# Mutating a minibinder against an HTH asnC-type domain-containing protein

The target was an HTH asnC-type domain-containing protein from Candidatus Thorarchaeota.

Target sequence: MKLNSIRNASVGPETLNGKAKLDDLDLAILRELQEECRTPLQEIAERVGAAVSTVHYRVKRLEREGVIEGYHAKINPEKMDLEYITAIRVSADYASGYYSVIGDELAKIPGVWAVYLVLGDYDFLVLTRSKDREEFLKIIDNAIQVKGLKKTSTQVVAKLIKEDPRLVF

Starting binder sequence: MKAELTLEQAFEASDLQIEAFFQIEEDGDYDLANAIGEVTVDVYDGKAYFNAEDANPDYEDEIEAIFDEIVAEVRQ

Predicted structure:
């Protein structure tokens, strides 16, 4: 058995320009962790066809390199009474430097969980979640006070069909 | 059509709009339900509006009836 073959199997591919490069084993481990992050590493190793020590090393590397940013409980929002959801289309009036400032200010508002800079008839898509209309009114009041904001156009979500943070790869 | 409301009234109107949407959909009038769904709450120049100006003009009379009922309700 050649030492280079063992090293390659255990370590995976080297980094490229200081950024992580993911091989098929890394991806398989990430899929398992994304389904259930509390699965014992022994069980993950069996499913992906690798040694437990290899899986452990890969998981630690994925964490260290920021591919795995953390672990969170998936909380049922209905059980928390967090069922008031809105989509806010935001239009801004300004020079090019204002996009980054306006977006950052929107992102700081508690209850805003996504801010996207978009192209077209408006500039930002902002998604919010809160307990009820009363709590949402605080969110929208904060949003309309952001300097450089010209207009908002809000739709309250009538029905939640799907929200799934899991990535497909 | 467009009604200037307080911010609170505008979002009360949006909640009533959702109720109307599902009732109309349950009644099987899918085109009218879609048209009601195009009403938004707009805020600009320091004022809030319940705004149906962009809704499907083919349903203007039906939208106006529902819109006026909602606006009257939240202004009480």
């Amino acid at each position: 058995m050649k030492l280079n073959s063992i090293r390659n199997a255990s370590v995976g591919p080297e980094t490229l320009n200081g950024k992580a490069k993911l091989d098929d084993l890394d991806l398989a481990i990430l899929r398992e962790l994304q389904e259930e992050c509390r699965t014992p590493l022994q069980e993950i190793a069996e499913r992906v066809g690798a040694a437990v020590s290899t899986v452990h090393y890969r998981v630690k590397r994925l964490e260290r390199e920021g591919v795995i940013e953390g672990y969170h409980a998936k909380i049922n929002p209905e059980k928390m009474d967090l069922e008031y959801i809105t989509a806010i289309r935001v239009s801004a009036d300004y020079a090019s430097g204002y996009y980054s400032v306006i977006g950052d200010e929107l992102a700081k508002i508690p209850g805003v969980w996504a801010v996207y800079l978009v192209l077209g008839d408006y500039d930002f898509l902002v998604l919010t979640r809160s307990k009820d209309r009363e709590e949402f009114l605080k969110i929208i009041d904060n949003a309309i006070q952001v300097k450089g904001l010209k207009k908002t156009s809000t739709q309250v979500v009538a029905k939640l069909i799907k929200e799934d943070p899991r990535l497909v790869f | 059509m467009k009604a200037e409301l307080t911010l609170e009234q505008a979002f009360e109107a949006s909640d009533l709009q959702i109720e109307a949407f599902f009732q109309i959909e349950e009644d099987g009038d899918y085109d009218l339900a879609n048209a009601i769904g195009e009403v938004t709450v707009d805020v600009y120049d320091g004022k809030a509006y319940f705004n149906a100006e962009d809704a499907n003009p083919d349903y203007e009379d039906e939208i106006e009836a529902i819109f006026d009922e909602i606006v009257a309700e939240v202004r009480q």

All structures and changes in binding described here were predicted by computation, not measured.

## The binder's periphery

Round 1 made D27N in the binder's first helix, where D27 had no lasting contact with the target. The mutation was predicted to be neutral, so the starting design remained the parent, the design on which new mutations were made. N27 found no partner either, suggesting that this charge mattered little.

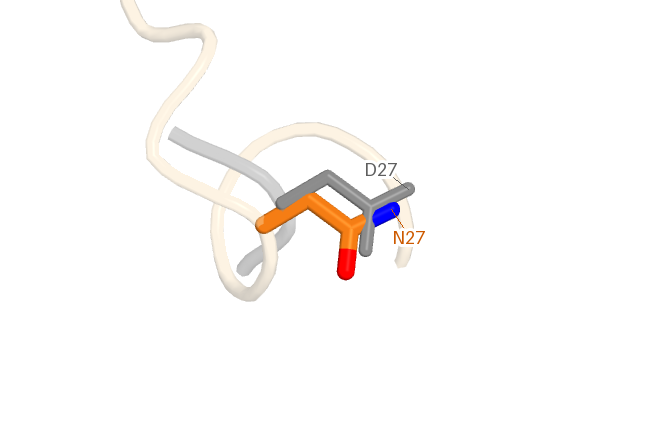
D27N, with the old side chain gray and the new one orange; target residues, blue in close-ups, are too distant to appear. Each close-up shows one of several predicted models, with close polar atoms joined by dashes; the text counts only contacts that most of the models share.

Round 2 introduced N56D at a loop residue that also made no persistent target contact. Predicted affinity was higher, and the variant became the parent. D56 did not engage the target itself, but binder E38 gained a salt bridge with target R89. The added negative charge may have acted indirectly, through electrostatics or a small shift in the binder's position.

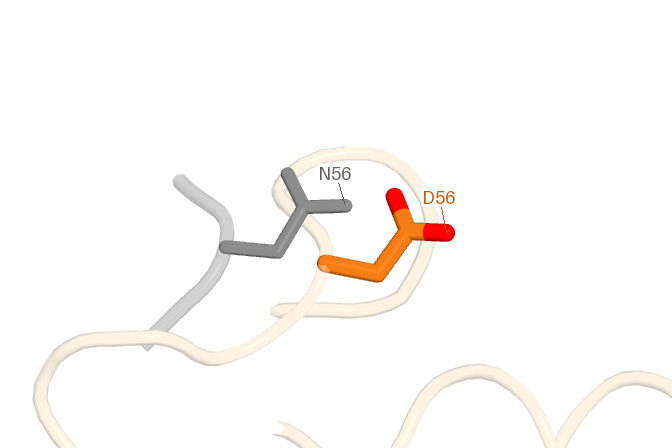
N56D, with no target residue near enough to be drawn.

## Strand 2 and the adjoining face of helix 1

Round 3 combined F22M+E38Q+Y44W. In the parent, F22 lay against target A158, E38 paired with target R89, and Y44 rested on target K151. The variant was predicted to bind much more weakly and was dropped. M22 and W44 kept their predecessors' partners, but Q38 lost the salt bridge, and binder D15 no longer packed against target Y84. Losing the charge pair was a plausible cause, although the three mutations could not be separated.

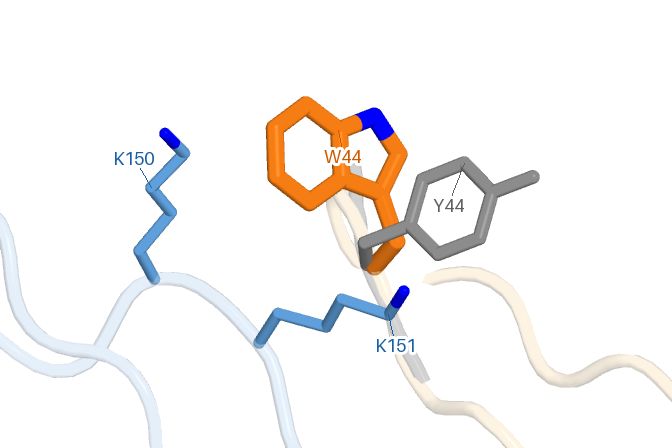
Y44W beside target K150 and K151.

In round 4, T40G removed a strand 2 side chain that lay against target T154 and Q155. The design ranked about level with the parent, which was retained. G40 only grazed target T154, so the threonine's packing apparently contributed little.

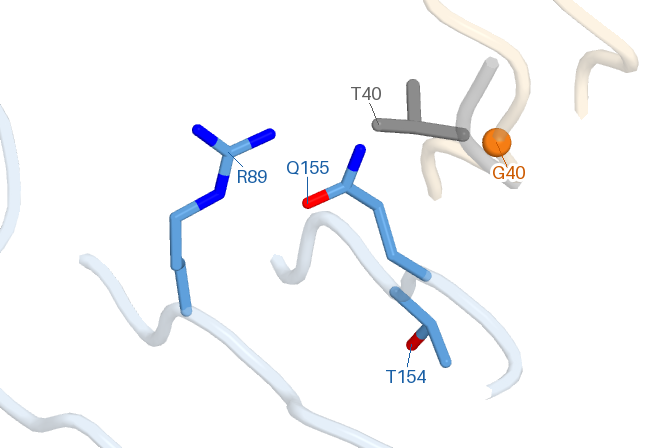
T40G with target R89, T154 and Q155.

Round 5 tested I18N in helix 1, where the isoleucine touched target V156 and A158. This variant was predicted to bind more tightly and became the parent. N18 stayed against target A158 and formed a hydrogen bond to the backbone of target V156. Binder F22 also gained packing with target K159, and binder D42 with target S153. An amide can satisfy exposed backbone groups on a strand, which may explain the gain.

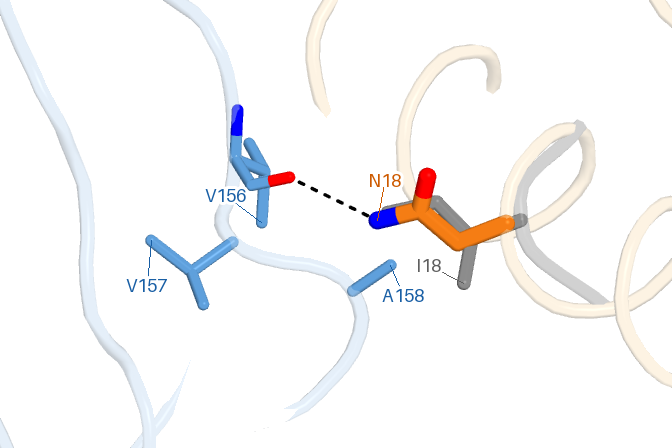
I18N next to target V156, V157 and A158.

## Helix 3 and the paired strands

Round 6 placed E69S in helix 3, at a glutamate with no regular target partner. Predicted affinity was essentially unchanged, and the mutation was not kept. S69 likewise stayed out of the interface, probably explaining the indifference.

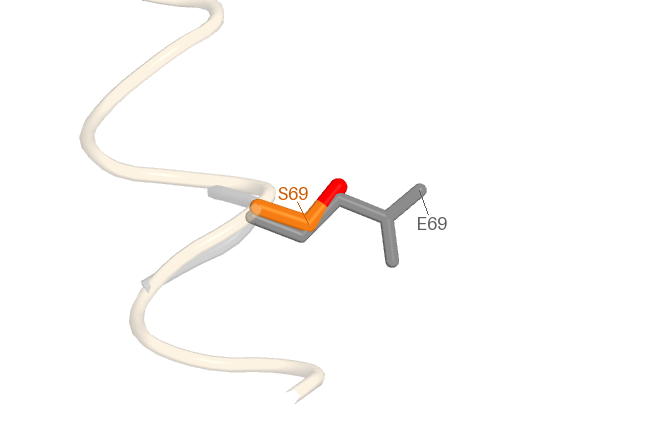
E69S, with no target residue within drawing distance.

Round 7 tried V43I in strand 2. V43 sat against target I144 and shared a backbone hydrogen bond with target T152. The mutation was predicted to be neutral and was left behind. I43 preserved both interactions and also reached target I140. There seemed to be room for a slightly larger hydrophobic side chain, but no reward for filling it.

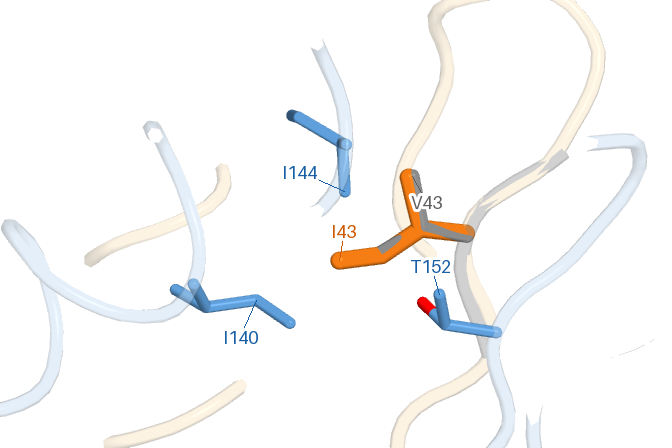
V43I among target I140, I144 and T152.

Round 8 brought together N18W+V39H+D42W. N18 had bonded to the backbone of target V156 and touched A158, V39 had brushed target T154 and Q155, and D42 had made a salt bridge with target K151 and a hydrogen bond with S153. The combination ranked far lower and was discarded. W18 kept the asparagine's contacts, H39 remained marginal, and W42 held target S153 but lost K151. Binder E38 and F22 also parted from target R89 and K159, respectively. The broken salt bridges may have mattered, but no single mutation could be blamed.

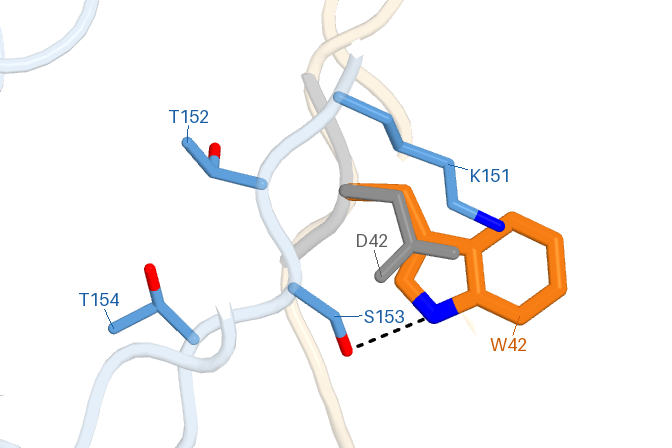
D42W alongside target K151, T152, S153 and T154.

In round 9, V41A shortened a residue whose backbone was hydrogen-bonded to that of target T154. Predicted affinity was much lower, so the valine stayed. A41 kept that bond and binder S14 gained contact with target V156, but binder E38 lost target R89. Valine's branched side chain favors strand conformations more than alanine's does, so V41 may have held strand 2 in shape for pairing.

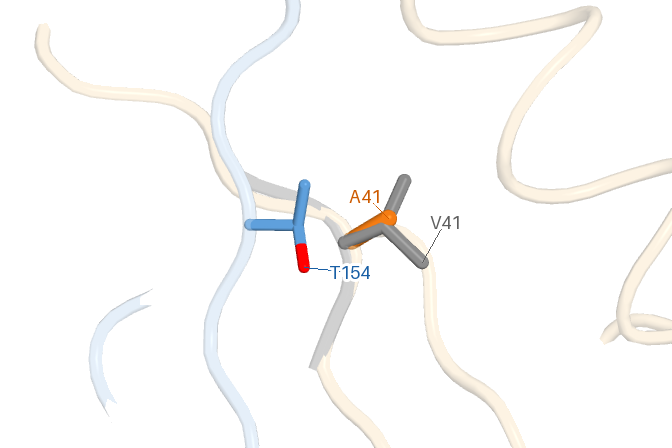
V41A opposite target T154.

## Polar and charged contacts on helix 1 and strand 2

Round 10 made E12Q at a helix 1 residue that leaned on target R133. The ranking hardly moved, and the parent was unchanged. Q12 leaned on the same arginine, suggesting that this contact did not need a negative charge.

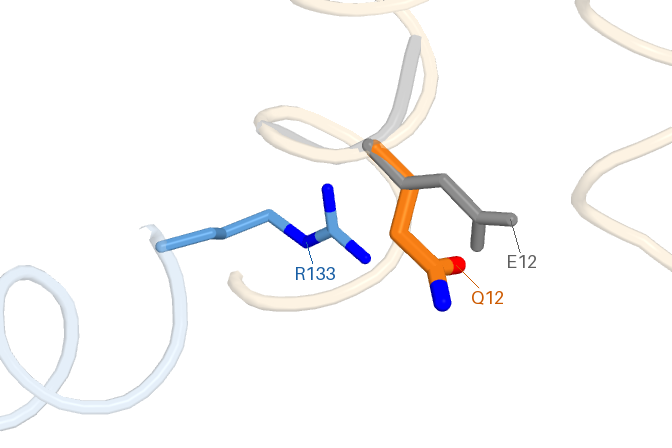
E12Q next to target R133.

Round 11 tested N18Y, replacing the amide that bonded to the backbone of target V156 and touched A158. The mutation was predicted to be strongly deleterious and was rejected. Y18 still touched target A158 but lost the hydrogen bond, while binder D15 lost target Y84 and binder F22 lost target K159. A new salt bridge from binder E12 to target R133 and contact between binder F21 and target A158 did not compensate. The tyrosine ring may have nudged the helix out of place.

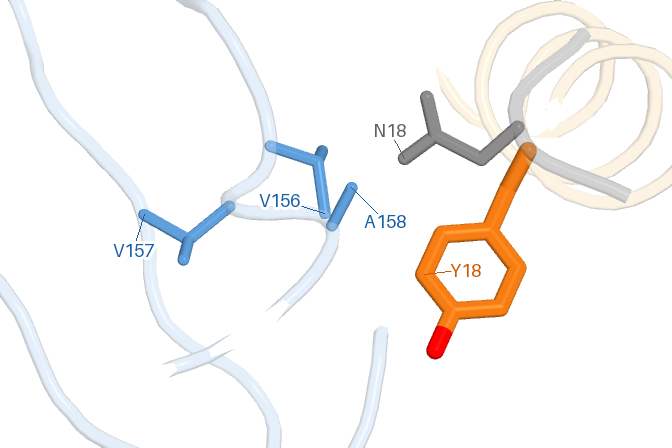
N18Y with target V156, V157 and A158.

Round 12 altered strand 2 with E38Y+D42M+V43Q. E38 had paired with target R89, D42 with target K151 and S153, and V43 had met target I144 and T152. The variant was predicted to bind far more weakly and was set aside. Y38 had no stable partner and M42 only skimmed the target strand, whereas Q43 kept the valine's contacts and added a hydrogen bond to target T152. Removing both acids opposite basic residues was a likely cost, though a polar glutamine beside target I144 could also have hurt.

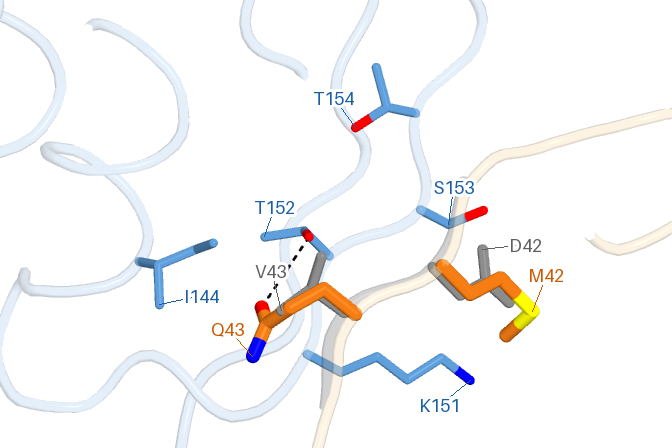
V43Q and D42M with target I144 and K151 through T154.

In round 13, D15E lengthened the acid that formed a salt bridge with target R133 and both touched and hydrogen-bonded to target Y84. Predicted affinity stayed about the same, and D15 was retained. E15 preserved those interactions and added packing against the arginine. Binder S14 gained target V156, while binder F11 lost target L137. The site appeared to accept a carboxylate at either length.

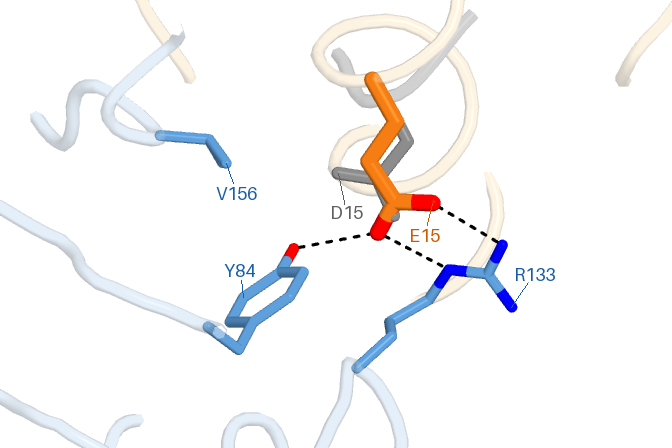
D15E near target Y84, R133 and V156.

## Along helix 1 and beyond the contact surface

Round 14 combined L7I+N18A+F22L. L7 had rested on target L137, N18 had engaged target V156 and A158, and F22 had covered target A158 and K159. This design ranked much lower and was not carried forward. I7 switched to target I140, while A18 and L22 kept only target A158. Binder G37 gained a backbone hydrogen bond to target Q155, but binder F11 lost target V156, binder E38 lost its salt bridge, and binder D42 lost its packing with target S153. Together, the mutations may have reseated the helix, though their individual effects were unresolved.

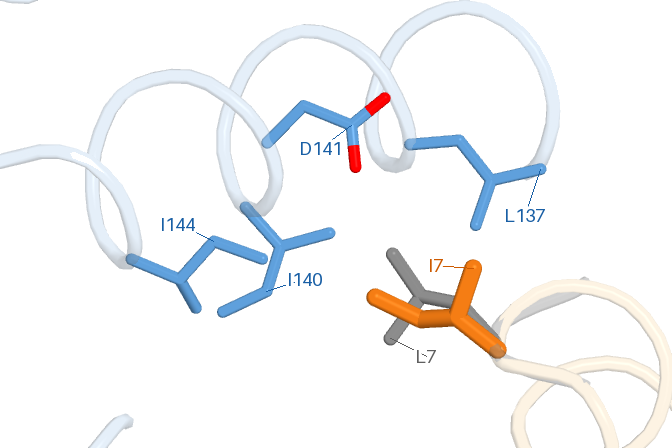
L7I with target L137, I140, D141 and I144.

Round 15 tried V39T at a strand 2 residue in only glancing contact with target T154 and Q155. The mutation was predicted to be neutral and was not adopted. T39 was just as peripheral, and its similar branched shape probably suited the strand equally well.

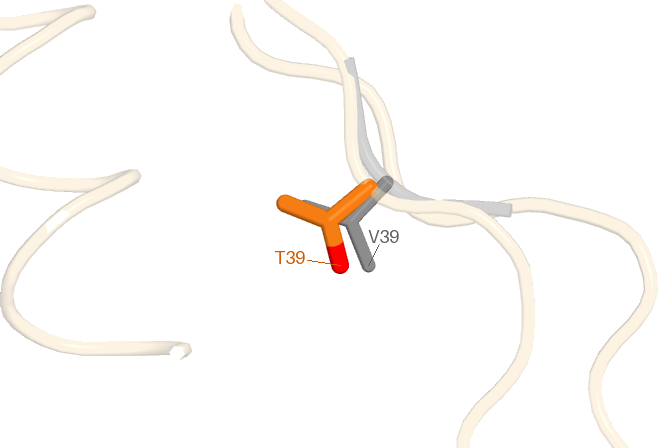
V39T, with no target residue close enough to show.

In round 16, L7F put an aromatic ring in place of the leucine touching target L137. The variant was predicted to bind more weakly, so L7 stayed. F7 contacted target I144 instead, suggesting that the larger, flatter side chain could not settle where leucine had.

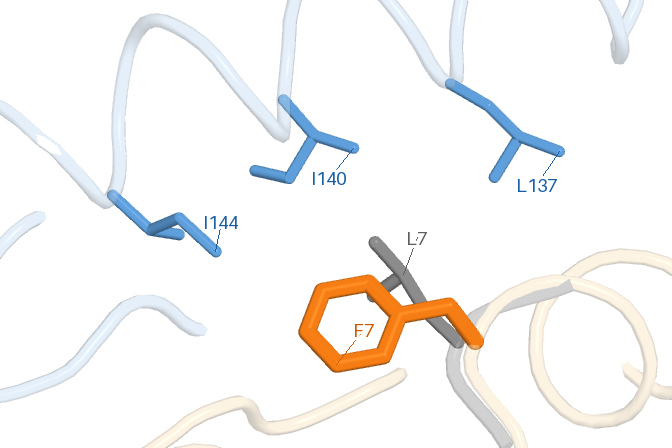
L7F beside target L137, I140 and I144.

Round 17 made D15V, replacing the acid that engaged target Y84 and R133. Predicted affinity was far lower, and the parent was kept. V15 scarcely reached the arginine and could form neither polar interaction. Binder F21 gained target A158, but binder F11 lost target V156, binder N18 lost its hydrogen bond, and binder E38 lost its salt bridge. Set beside the tolerated D15E, this suggested that a carboxylate here anchored the wider interface.

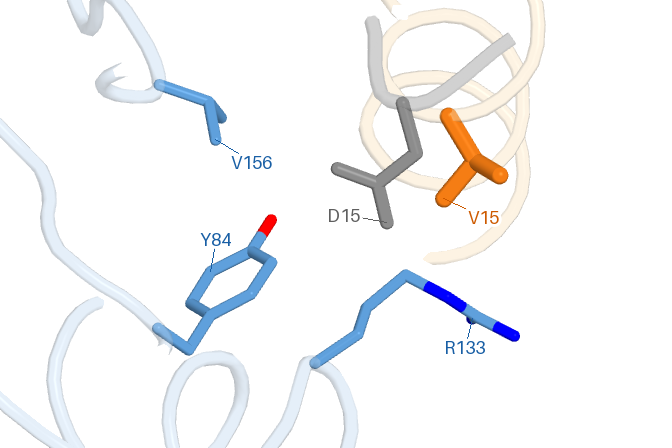
D15V with target Y84, R133 and V156.

Round 18 introduced N18I+I36F+D54V. N18 had bonded to the backbone of target V156 and touched A158, while binder I36 in a loop and D54 in strand 3 had no sustained target contacts. The variant ranked higher and became the parent. I18 again lay against target V156 and A158, and F36 and V54 remained outside the interface. Binder F22 lost target K159, and binder T40 lost target Q155. These contacts did not explain the gain. Since asparagine had outranked isoleucine in round 5, the benefit probably came from I36F, D54V or both, perhaps through the binder's own fold.

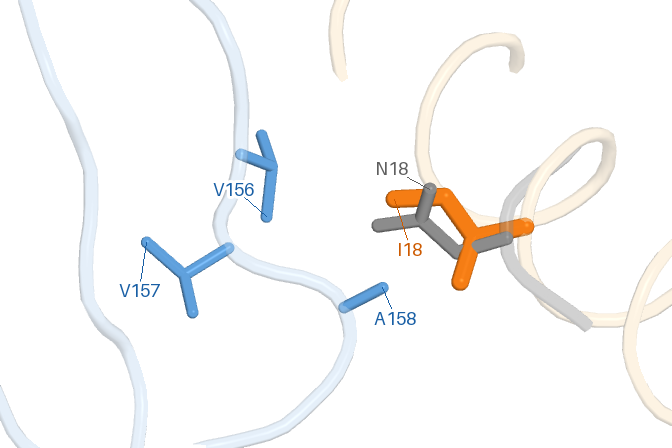
N18I beside target V156, V157 and A158.

## The interface as a whole

The round 18 design was the best overall and ranked far higher than the start. It carried I36F+D54V+N56D, with position 18 back at its original isoleucine.

Final binder sequence: MKAELTLEQAFEASDLQIEAFFQIEEDGDYDLANAFGEVTVDVYDGKAYFNAEVADPDYEDEIEAIFDEIVAEVRQ

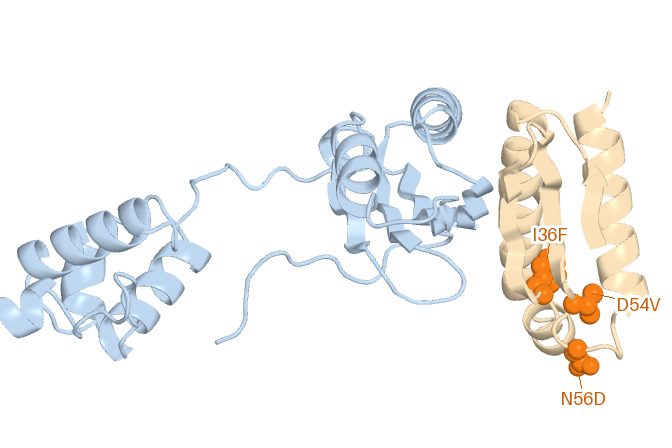
The final complex, with the target pale blue, the binder pale orange and side chains that differ from the start as orange spheres.

The predictions favored a binder that met this target with a helix and a paired strand. On the helix, binder F11 lay across target R133, F136, L137, I140, T154 and V156, although it was never varied. Position 7 preferred leucine to phenylalanine, and position 15 needed an acid facing target Y84 and R133. Position 18 accepted isoleucine for packing or asparagine for hydrogen bonding, with asparagine ahead in the only direct comparison. Nearby, binder F22 covered target A158.

On the strand, binder V41 and V43 paired with the backbone of target T154 and T152. The predictions favored valine at 41 and either valine or isoleucine at 43. Acids at 38 and 42 complemented target R89 and K151, though they were only replaced in combinations. Binder positions 12, 39 and 40 tolerated the substitutions tried.

The changes to avoid, by these predictions, were removing the acid at 15, trimming 41 to alanine, placing tyrosine at 18 or phenylalanine at 7, and probably stripping the strand of its acids. Positions outside the interface also deserved attention, since none of the three mutations in the final design made a lasting contact with the target.